# Minibinder design against a clostridial zinc ribbon domain-containing protein

The starting design is a 63-residue minibinder that lays two helices against a mostly helical region of its target, a zinc ribbon domain-containing protein from Clostridia. All structures and binding outcomes described here are computed, not measured.

Target sequence: MSVLSDNYKKIISEMEEKITNPEELDFVKQKISELSMLFMETIDNLNNATEKKIKEIEERQKQIELKVSKVEDSVNDIESDIYTEEEGYDFEIVCPYCNYEFQAEINGKNEIVCPECNNMIELDWNEEEEDCCSGGCLGCHGCGSEEDEDNNNNEDDM

Starting design: SNLSKTQRIAVEMLIKLFESFEQSFEEKLEEARRKGKILFAENYSMAIRFIKRGIKGLRKMLN

Predicted complex (target, then binder):
């Protein structure tokens, strides 16, 4: 702005040198000043309108990001249900008959067979032992939906 | 079509004013591009195009 102000002064000085009629000089100086101010105000108004539009776009983007986050939460909940059911929980199981520790996948099963003693272990997931930290203890959830199709149509690719 | 002597001087001074504006807005355009303010840079670029057209029209008045 300082450089522009200096150039404006130079233009005014040249105009004063070349226009000898004082009434004409004053008229031209006034009109050039008015045009200059109008032009700069127009550019400022354009920038202000751009600023408003940017703020509106940023707010809309924020709302879209919130909606995406909500969708992500819903997808995560759905995936947690699916993976829990498909994966089954790997339990560290201690055979009550021979004390053999092993991991078993509880994929909707109520019963497993101990690989060491062949006794049948009935799984009733109502308690967590205090010593579960020796092998980890995960909650058991039933698997309600599989990629396998079981609606009287066997279109499952497994 | 015929410009008086004073009218010619006024048009010449107006051309010099717009050339000064063009220079100032070219500096602002470069600054806006450097800062990544793309929409403001487009505003300055548009202003420069209008200024150049205005100068061209004013120069035709002097011919």
């Amino acid at each position: 702005m300082s450089v522009l102000s200096d150039n404006y002064k130079k233009i005014i000085s040249e105009m004063e040198e070349k226009i000898t009629n004082p009434e004409e000089l004053d008229f031209v100086k006034q009109k050039i000043s008015e045009l200059s101010m109008l032009f700069m105000e127009t550019i400022d108004n354009l920038n202000n309108a751009t600023e408003k539009k940017i703020k509106e776009i940023e707010e809309r983007q924020k709302q879209i990001e919130l909606k995406v986050s909500k969708v992500e939460d819903s997808v995560n909940d759905i995936e947690s249900d699916i993976y829990t059911e498909e994966e089954g929980y790997d339990f560290e199981i201690v055979c009550p008959y021979c004390n053999y520790e092993f991991q078993a996948e509880i994929n909707g099963k109520n019963e497993i067979v101990c690989p060491e003693c062949n006794n049948m272990i009935e799984l009733d997931w109502n308690e967590e032992e205090e010593d579960c930290c020796s092998g980890g203890c995960l909650g058991c959830h039933g698997c309600g939906s599989e990629e396998d199709e079981d609606n009287n149509n066997n279109e499952d690719d497994m | 079509s015929n410009l008086s002597k004073t009218q010619r001087i006024a048009v010449e001074m107006l051309i010099k004013l717009f050339e000064s504006f063009e220079q100032s807005f070219e500096e602002k355009l470069e600054e806006a591009r450097r800062k990544g303010k793309i929409l403001f840079a487009e505003n300055y670029s548009m202003a420069i195009r209008f200024i150049k057209r205005g100068i061209k029209g004013l120069r035709k008045m002097l011919n």

Along the binder's first helix, T6, I9 and A10 meet target K18, I19, E24 and V28, while M13, K16 and L17 gather around target I11. Farther along, binder F21 and F25 share a hydrophobic patch around target F39. On the second helix, binder L39, F40, N43 and Y44 face the target stretch from L46 to I54. Each mutant is made from, and compared with, the working design, which is the best one up to that point.

1. F21D+F25Q is predicted to destabilize the complex severely, and no reliable bound arrangement emerges. In the starting design, these first-helix phenylalanines together cover target L4, S36, F39, M40 and I43. An acid and an amide probably make poor partners for this largely nonpolar patch, though their effects cannot be separated. The working design stays as it is.

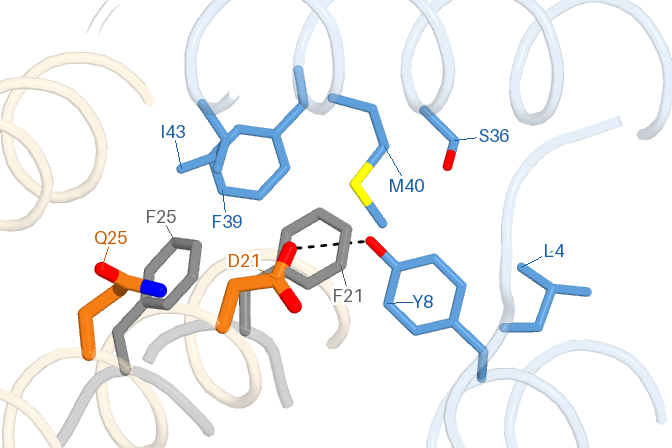
Binder F21D+F25Q near target L4, F39, M40 and I43, with old side chains in gray, new ones in orange and target residues in blue. Only one of the repeated predictions is pictured each time, with dashes for its possible hydrogen bonds; the text follows the consensus of the predictions, so the two can differ.

2. F21W+R34K is a better predicted binder and becomes the working design. W21 touches the same target residues as the phenylalanine did (L4, S36, F39 and M40), while binder position 34 makes no lasting contact either way. Binder F18 now reaches target L35, and binder Y44 loses its hydrogen bond to target N47. The larger ring may fill the patch more fully, but neither change is tested alone.

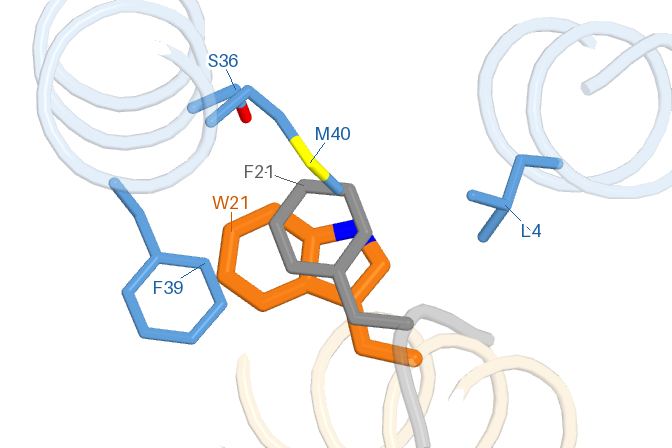
Binder F21W among target L4, S36, F39 and M40.

3. With F40K+M46K, predicted affinity decreases sharply, and the binder cannot be placed with confidence. On the second helix, F40 had rested against target N47, T50, E51 and I54, whereas M46 only grazed target L46. Lysine might seem to suit the acidic E51, but the lost nonpolar surface plausibly matters more. The pair is dropped.

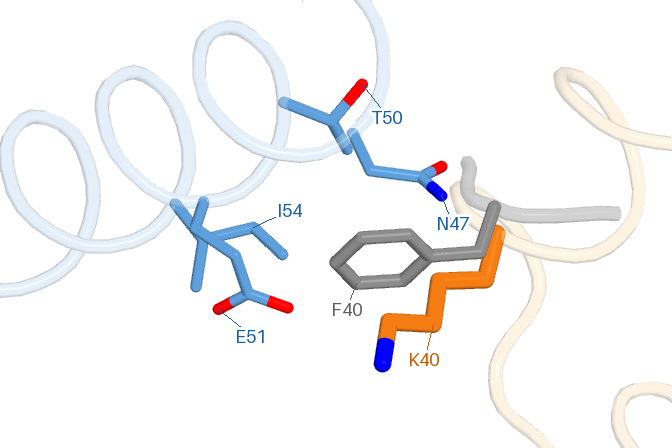
Binder F40K beside target N47, T50, E51 and I54.

4. S24V+F40V is a poorer predicted binder and is set aside. Binder V24 touches target L4, as the serine did. V40 keeps contact only with target E51, and binder L39 leaves target T50, suggesting that valine is too short to span this site. A new salt bridge from binder K37 to target E51 and the return of Y44's hydrogen bond evidently do not compensate.

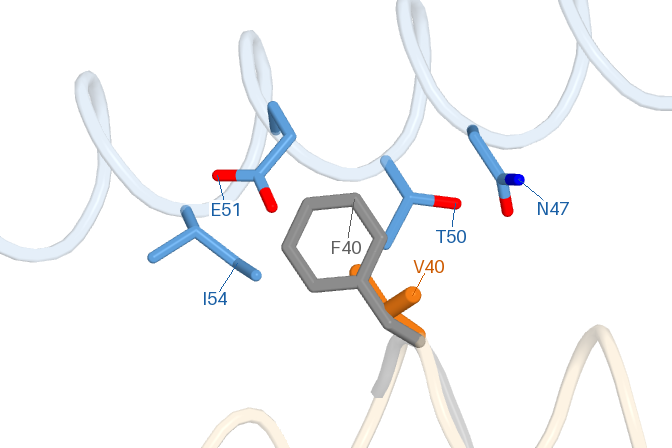
Binder F40V with target N47, T50, E51 and I54.

5. K16E+F25W is predicted to destabilize the complex greatly, leaving no dependable model of the interface. Binder K16 had lain against target I11 and formed a salt bridge with target E14, so glutamate would put like charges together. Tryptophan may also crowd the space F25 occupied beside target F39, M40 and I43. Either could be responsible, and neither is kept.

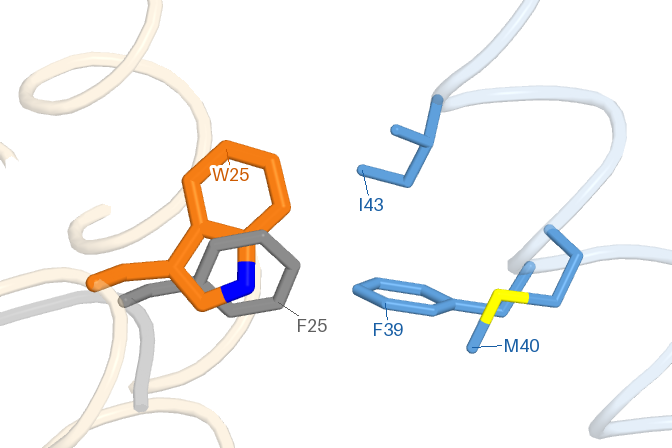
Binder F25W next to target F39, M40 and I43.

6. For L17E+F50M, predicted affinity decreases steeply and the binding mode becomes uncertain. Binder L17 had contacted target I11, and F50, on the second helix, had touched target F39. Burying a carboxylate beside isoleucine is a likely cost, although exchanging a ring for a flexible methionine may contribute. Both are discarded.

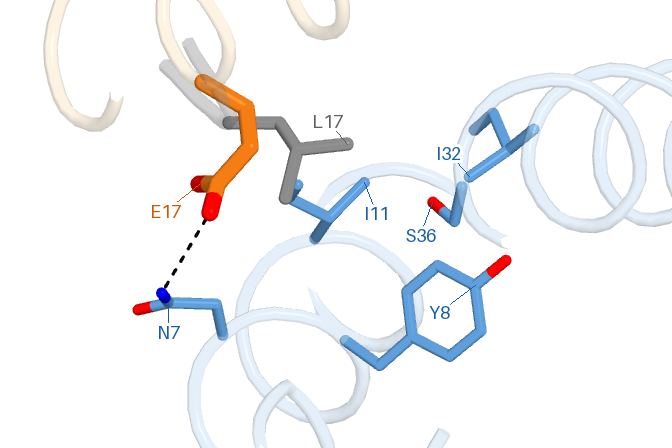
Binder L17E near target N7, Y8, I11, I32 and S36.

7. L14E+F25Y is a much poorer predicted binder, with no trustworthy placement on the target, and is not adopted. Binder L14 had leaned on target I32, and F25 on target F39, M40 and I43. Each change brings a polar group to a hydrophobic contact, where it could shed water without finding a partner.

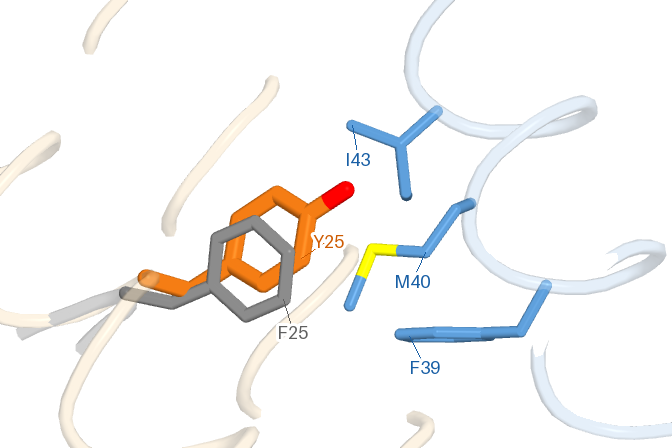
Binder F25Y, overlaid on the earlier design's pose, with target F39, M40 and I43.

8. W21T+F25Y is predicted to destabilize the complex heavily, again without a credible bound structure. Threonine is far too small to cover what W21 did across target L4, S36, F39 and M40, and tyrosine adds a hydroxyl near target I43. This mutant shares F25Y with the previous one, which casts suspicion on the tyrosine without isolating it. The working design is unchanged.

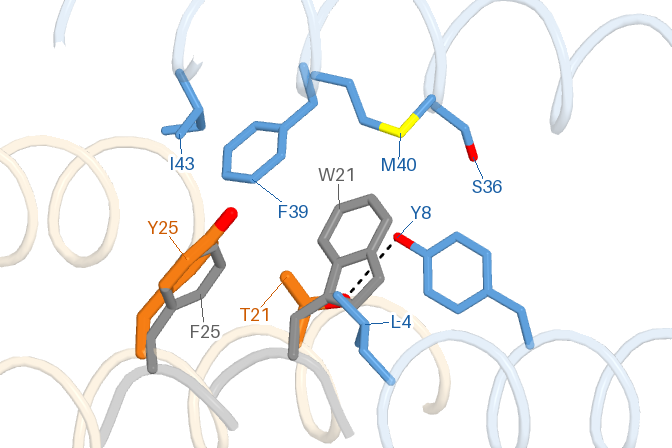
Binder W21T+F25Y facing target L4, Y8, S36, F39, M40 and I43.

9. With A10V, predicted affinity decreases, so alanine stays. Both side chains touch target V28, and the only contact lost is a distant one, between binder F25 and target M40. The branched valine may shift the first helix a little in this design, but the local contacts do not explain the result.

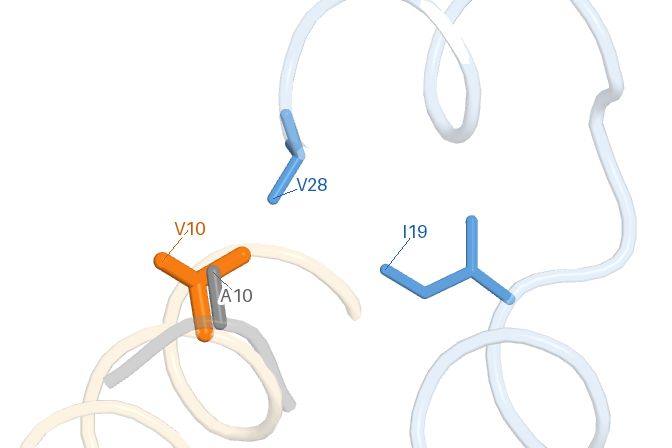
Binder A10V near target I19 and V28.

10. K16R+L17Y is a poorer predicted binder and is not retained. Binder R16 keeps the salt bridge to target E14, but leaves target I11 and approaches the like-charged target K10. Binder Y17 reaches beyond target I11 to Y8, I32 and S36, hydrogen bonding to the serine. Meanwhile binder W21 loses target S36 and binder F25 loses target M40, so the tyrosine's gains may come at its neighbors' expense.

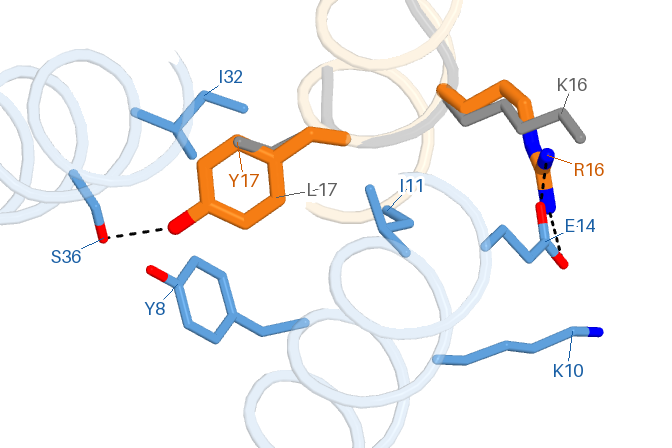
Binder K16R+L17Y among target Y8, K10, I11, E14, I32 and S36.

11. S24F+R53A is predicted to stabilize the complex, and both changes are carried forward. Binder position 24 still contacts target L4, now with a broad ring that presumably buries more of the leucine than serine could. Binder position 53, on the second helix, has no persistent target contact before or after. The phenylalanine is the likelier cause, though the pair does not establish that.

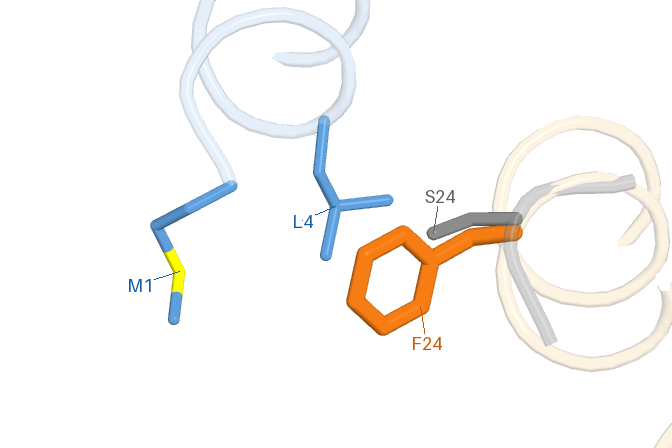
Binder S24F beside target M1 and L4.

12. I9L+F50W leaves predicted affinity about the same and is not taken up. Binder W50 extends from target F39 to T42 and L46, and binder N43 gains a hydrogen bond to the backbone of target L46. Binder L9 keeps target K18 but loses target I19. Gains and losses may cancel, or both changes may matter little.

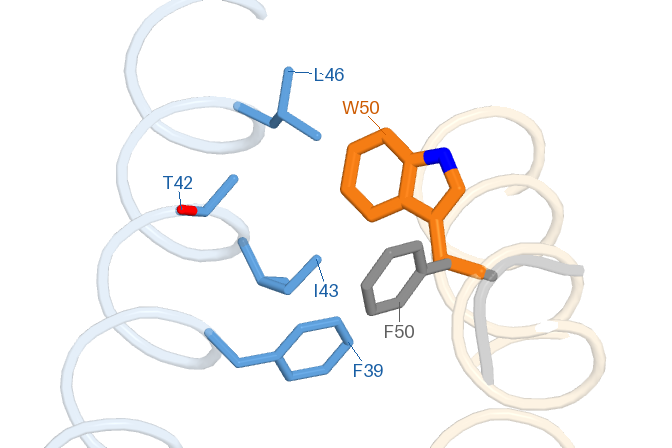
Binder F50W with target F39, T42, I43 and L46.

13. With F25L, predicted affinity increases, and this mutant becomes the working design. Leucine keeps target F39 and I43 while giving up M40. Binder F24 now also reaches target M1 and F39, and binder N43 hydrogen bonds to the backbone of target L46. Binder L14, L17 and F18 lose contact with target I32, Y8 and L35, respectively. A smaller, still nonpolar side chain seems to let the helix settle differently, bringing the neighboring ring closer.

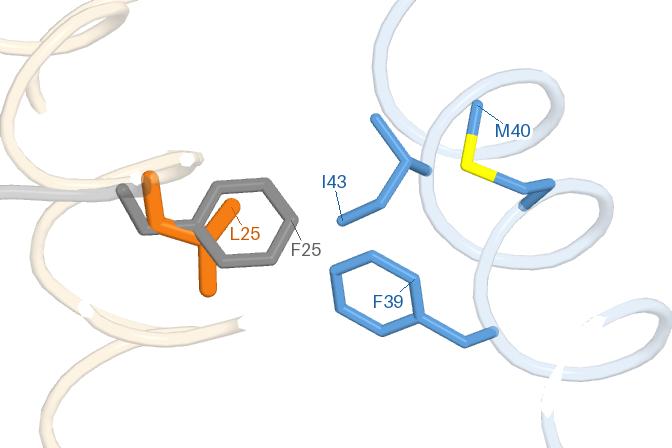
Binder F25L against target F39, M40 and I43.

14. L14W+F40L is a far poorer predicted binder and is dropped. Binder L14 had only brushed target I32 and L35, and tryptophan makes a firmer contact with L35. However, L40 retains target T50 without N47 or I54, and binder F24 loses target M1. The reduced coverage resembles that seen with F40V, but the bulky tryptophan could also be displacing the first helix.

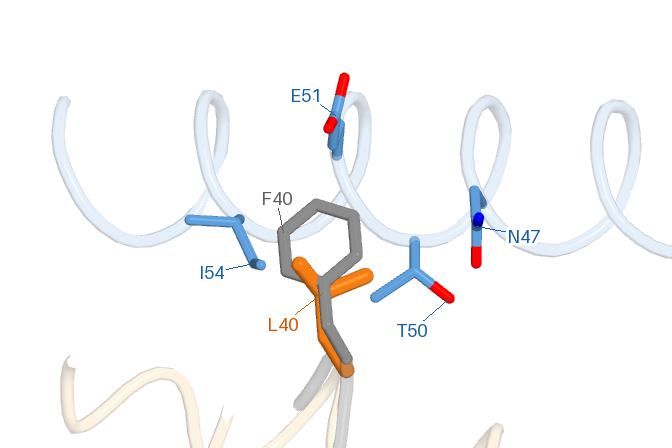
Binder F40L near target N47, T50, E51 and I54.

15. F24L is predicted to destabilize the complex, so phenylalanine remains. Leucine holds on to target L4 but no longer reaches target M1 or F39, and a regained contact between binder F18 and target L35 does not make up the difference. This single change suggests that position 24 benefits from the ring's reach as well as its hydrophobicity.

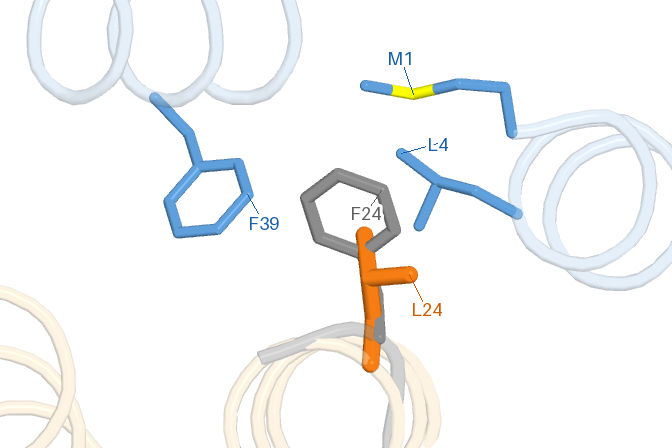
Binder F24L with target M1, L4 and F39.

16. F40Y has essentially no effect on predicted affinity, and the working design keeps F40. Tyrosine preserves the contacts with target N47, T50 and I54 and adds a hydrogen bond to target E51. Binder L39 and N43 gain contacts nearby, while binder F24 loses target M1. The ring appears to be what matters, with the new bond perhaps only replacing bonds to water.

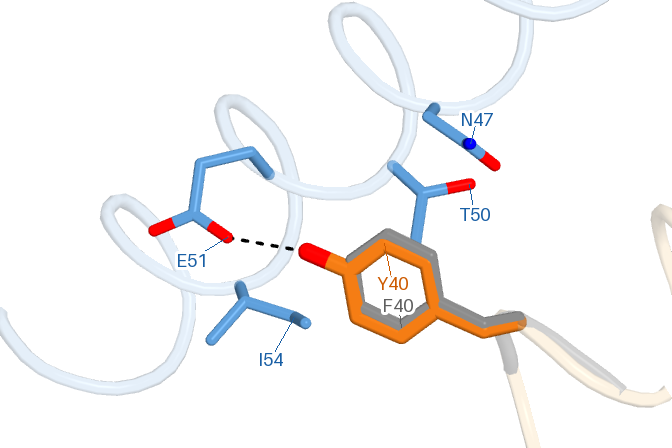
Binder F40Y alongside target N47, T50, E51 and I54.

17. A10V+R33K is neither a better nor a poorer predicted binder, and is not carried forward. Binder V10 touches target V28 as alanine does, and binder position 33 forms no stable contact with either side chain. Binder L14 and L17 pick up target I32 while binder T6 loses target I19, apparently an even trade.

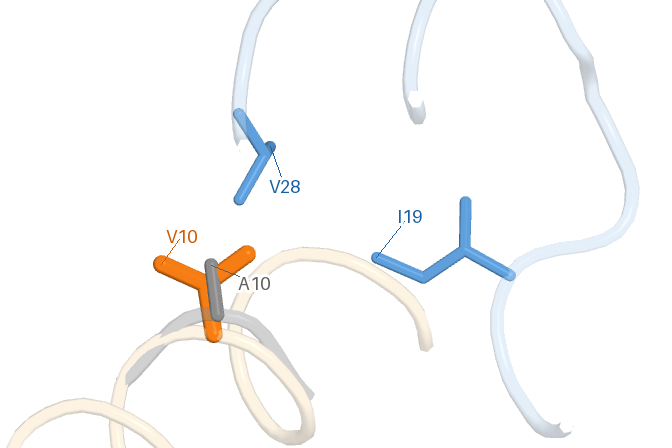
Binder A10V beside target I19 and V28.

18. A10V alone leaves predicted affinity roughly unchanged, and alanine is kept. Contact with target V28 persists, while binder T6 loses its close fit against target I19 and E24. The same change was unfavorable in mutant 9, so its cost seems to depend on the surrounding design, and it shows no benefit in either setting.

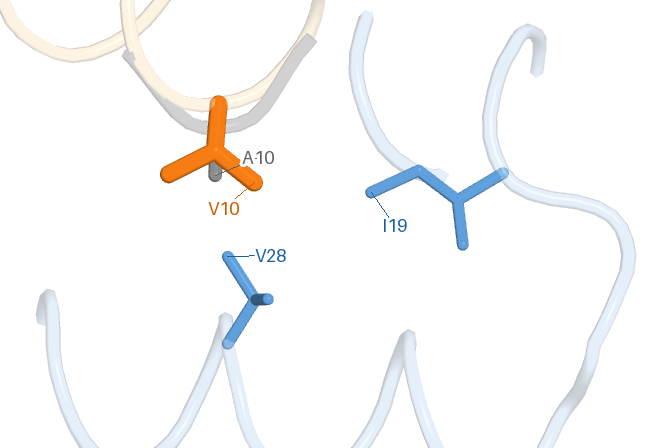
Binder A10V with target I19 and V28.

The best design overall is mutant 13, which carries F21W+S24F+F25L+R34K+R53A. It is a far better predicted binder than the starting design, and its interface is modelled with confidence.

Final design: SNLSKTQRIAVEMLIKLFESWEQFLEEKLEEARKKGKILFAENYSMAIRFIKAGIKGLRKMLN

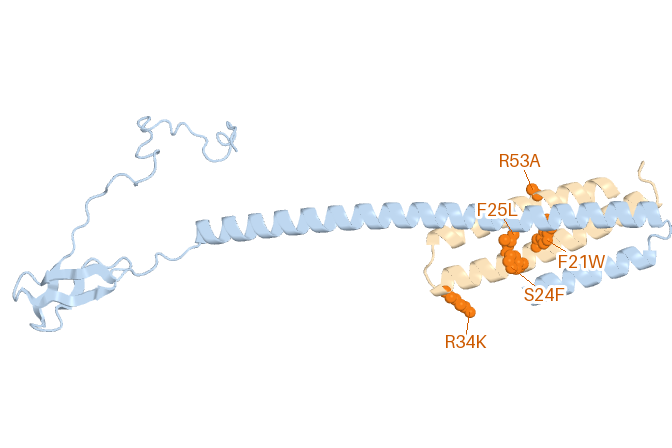
The final complex, with the target in pale blue, the binder in pale orange and side chains that differ from the start as orange spheres.

The predictions favor a hydrophobic cluster around target F39. It takes a large aromatic at binder position 21, where tryptophan meets target L35, S36 and F39; phenylalanine at 24, reaching target M1, L4 and F39; and the smaller leucine at 25, against target F39 and I43. On the second helix, they favor phenylalanine or tyrosine at 40 to span target N47, T50 and I54, with binder N43 and Y44 supplying hydrogen bonds nearby. Elsewhere, the favored design keeps binder M13 and L17 against target I11, binder K16 paired with target E14, and binder T6 hydrogen bonded to target E24. Alanine is enough at binder position 10.

The predictions argue against acids at binder positions 14, 16, 17 and 21, polar or bulkier residues at 25, and nonaromatic residues at 40, although all of these were tested only in pairs. Added contacts and hydrogen bonds do not by themselves raise predicted affinity: this target appears to reward nonpolar side chains sized to fit alongside their neighbors.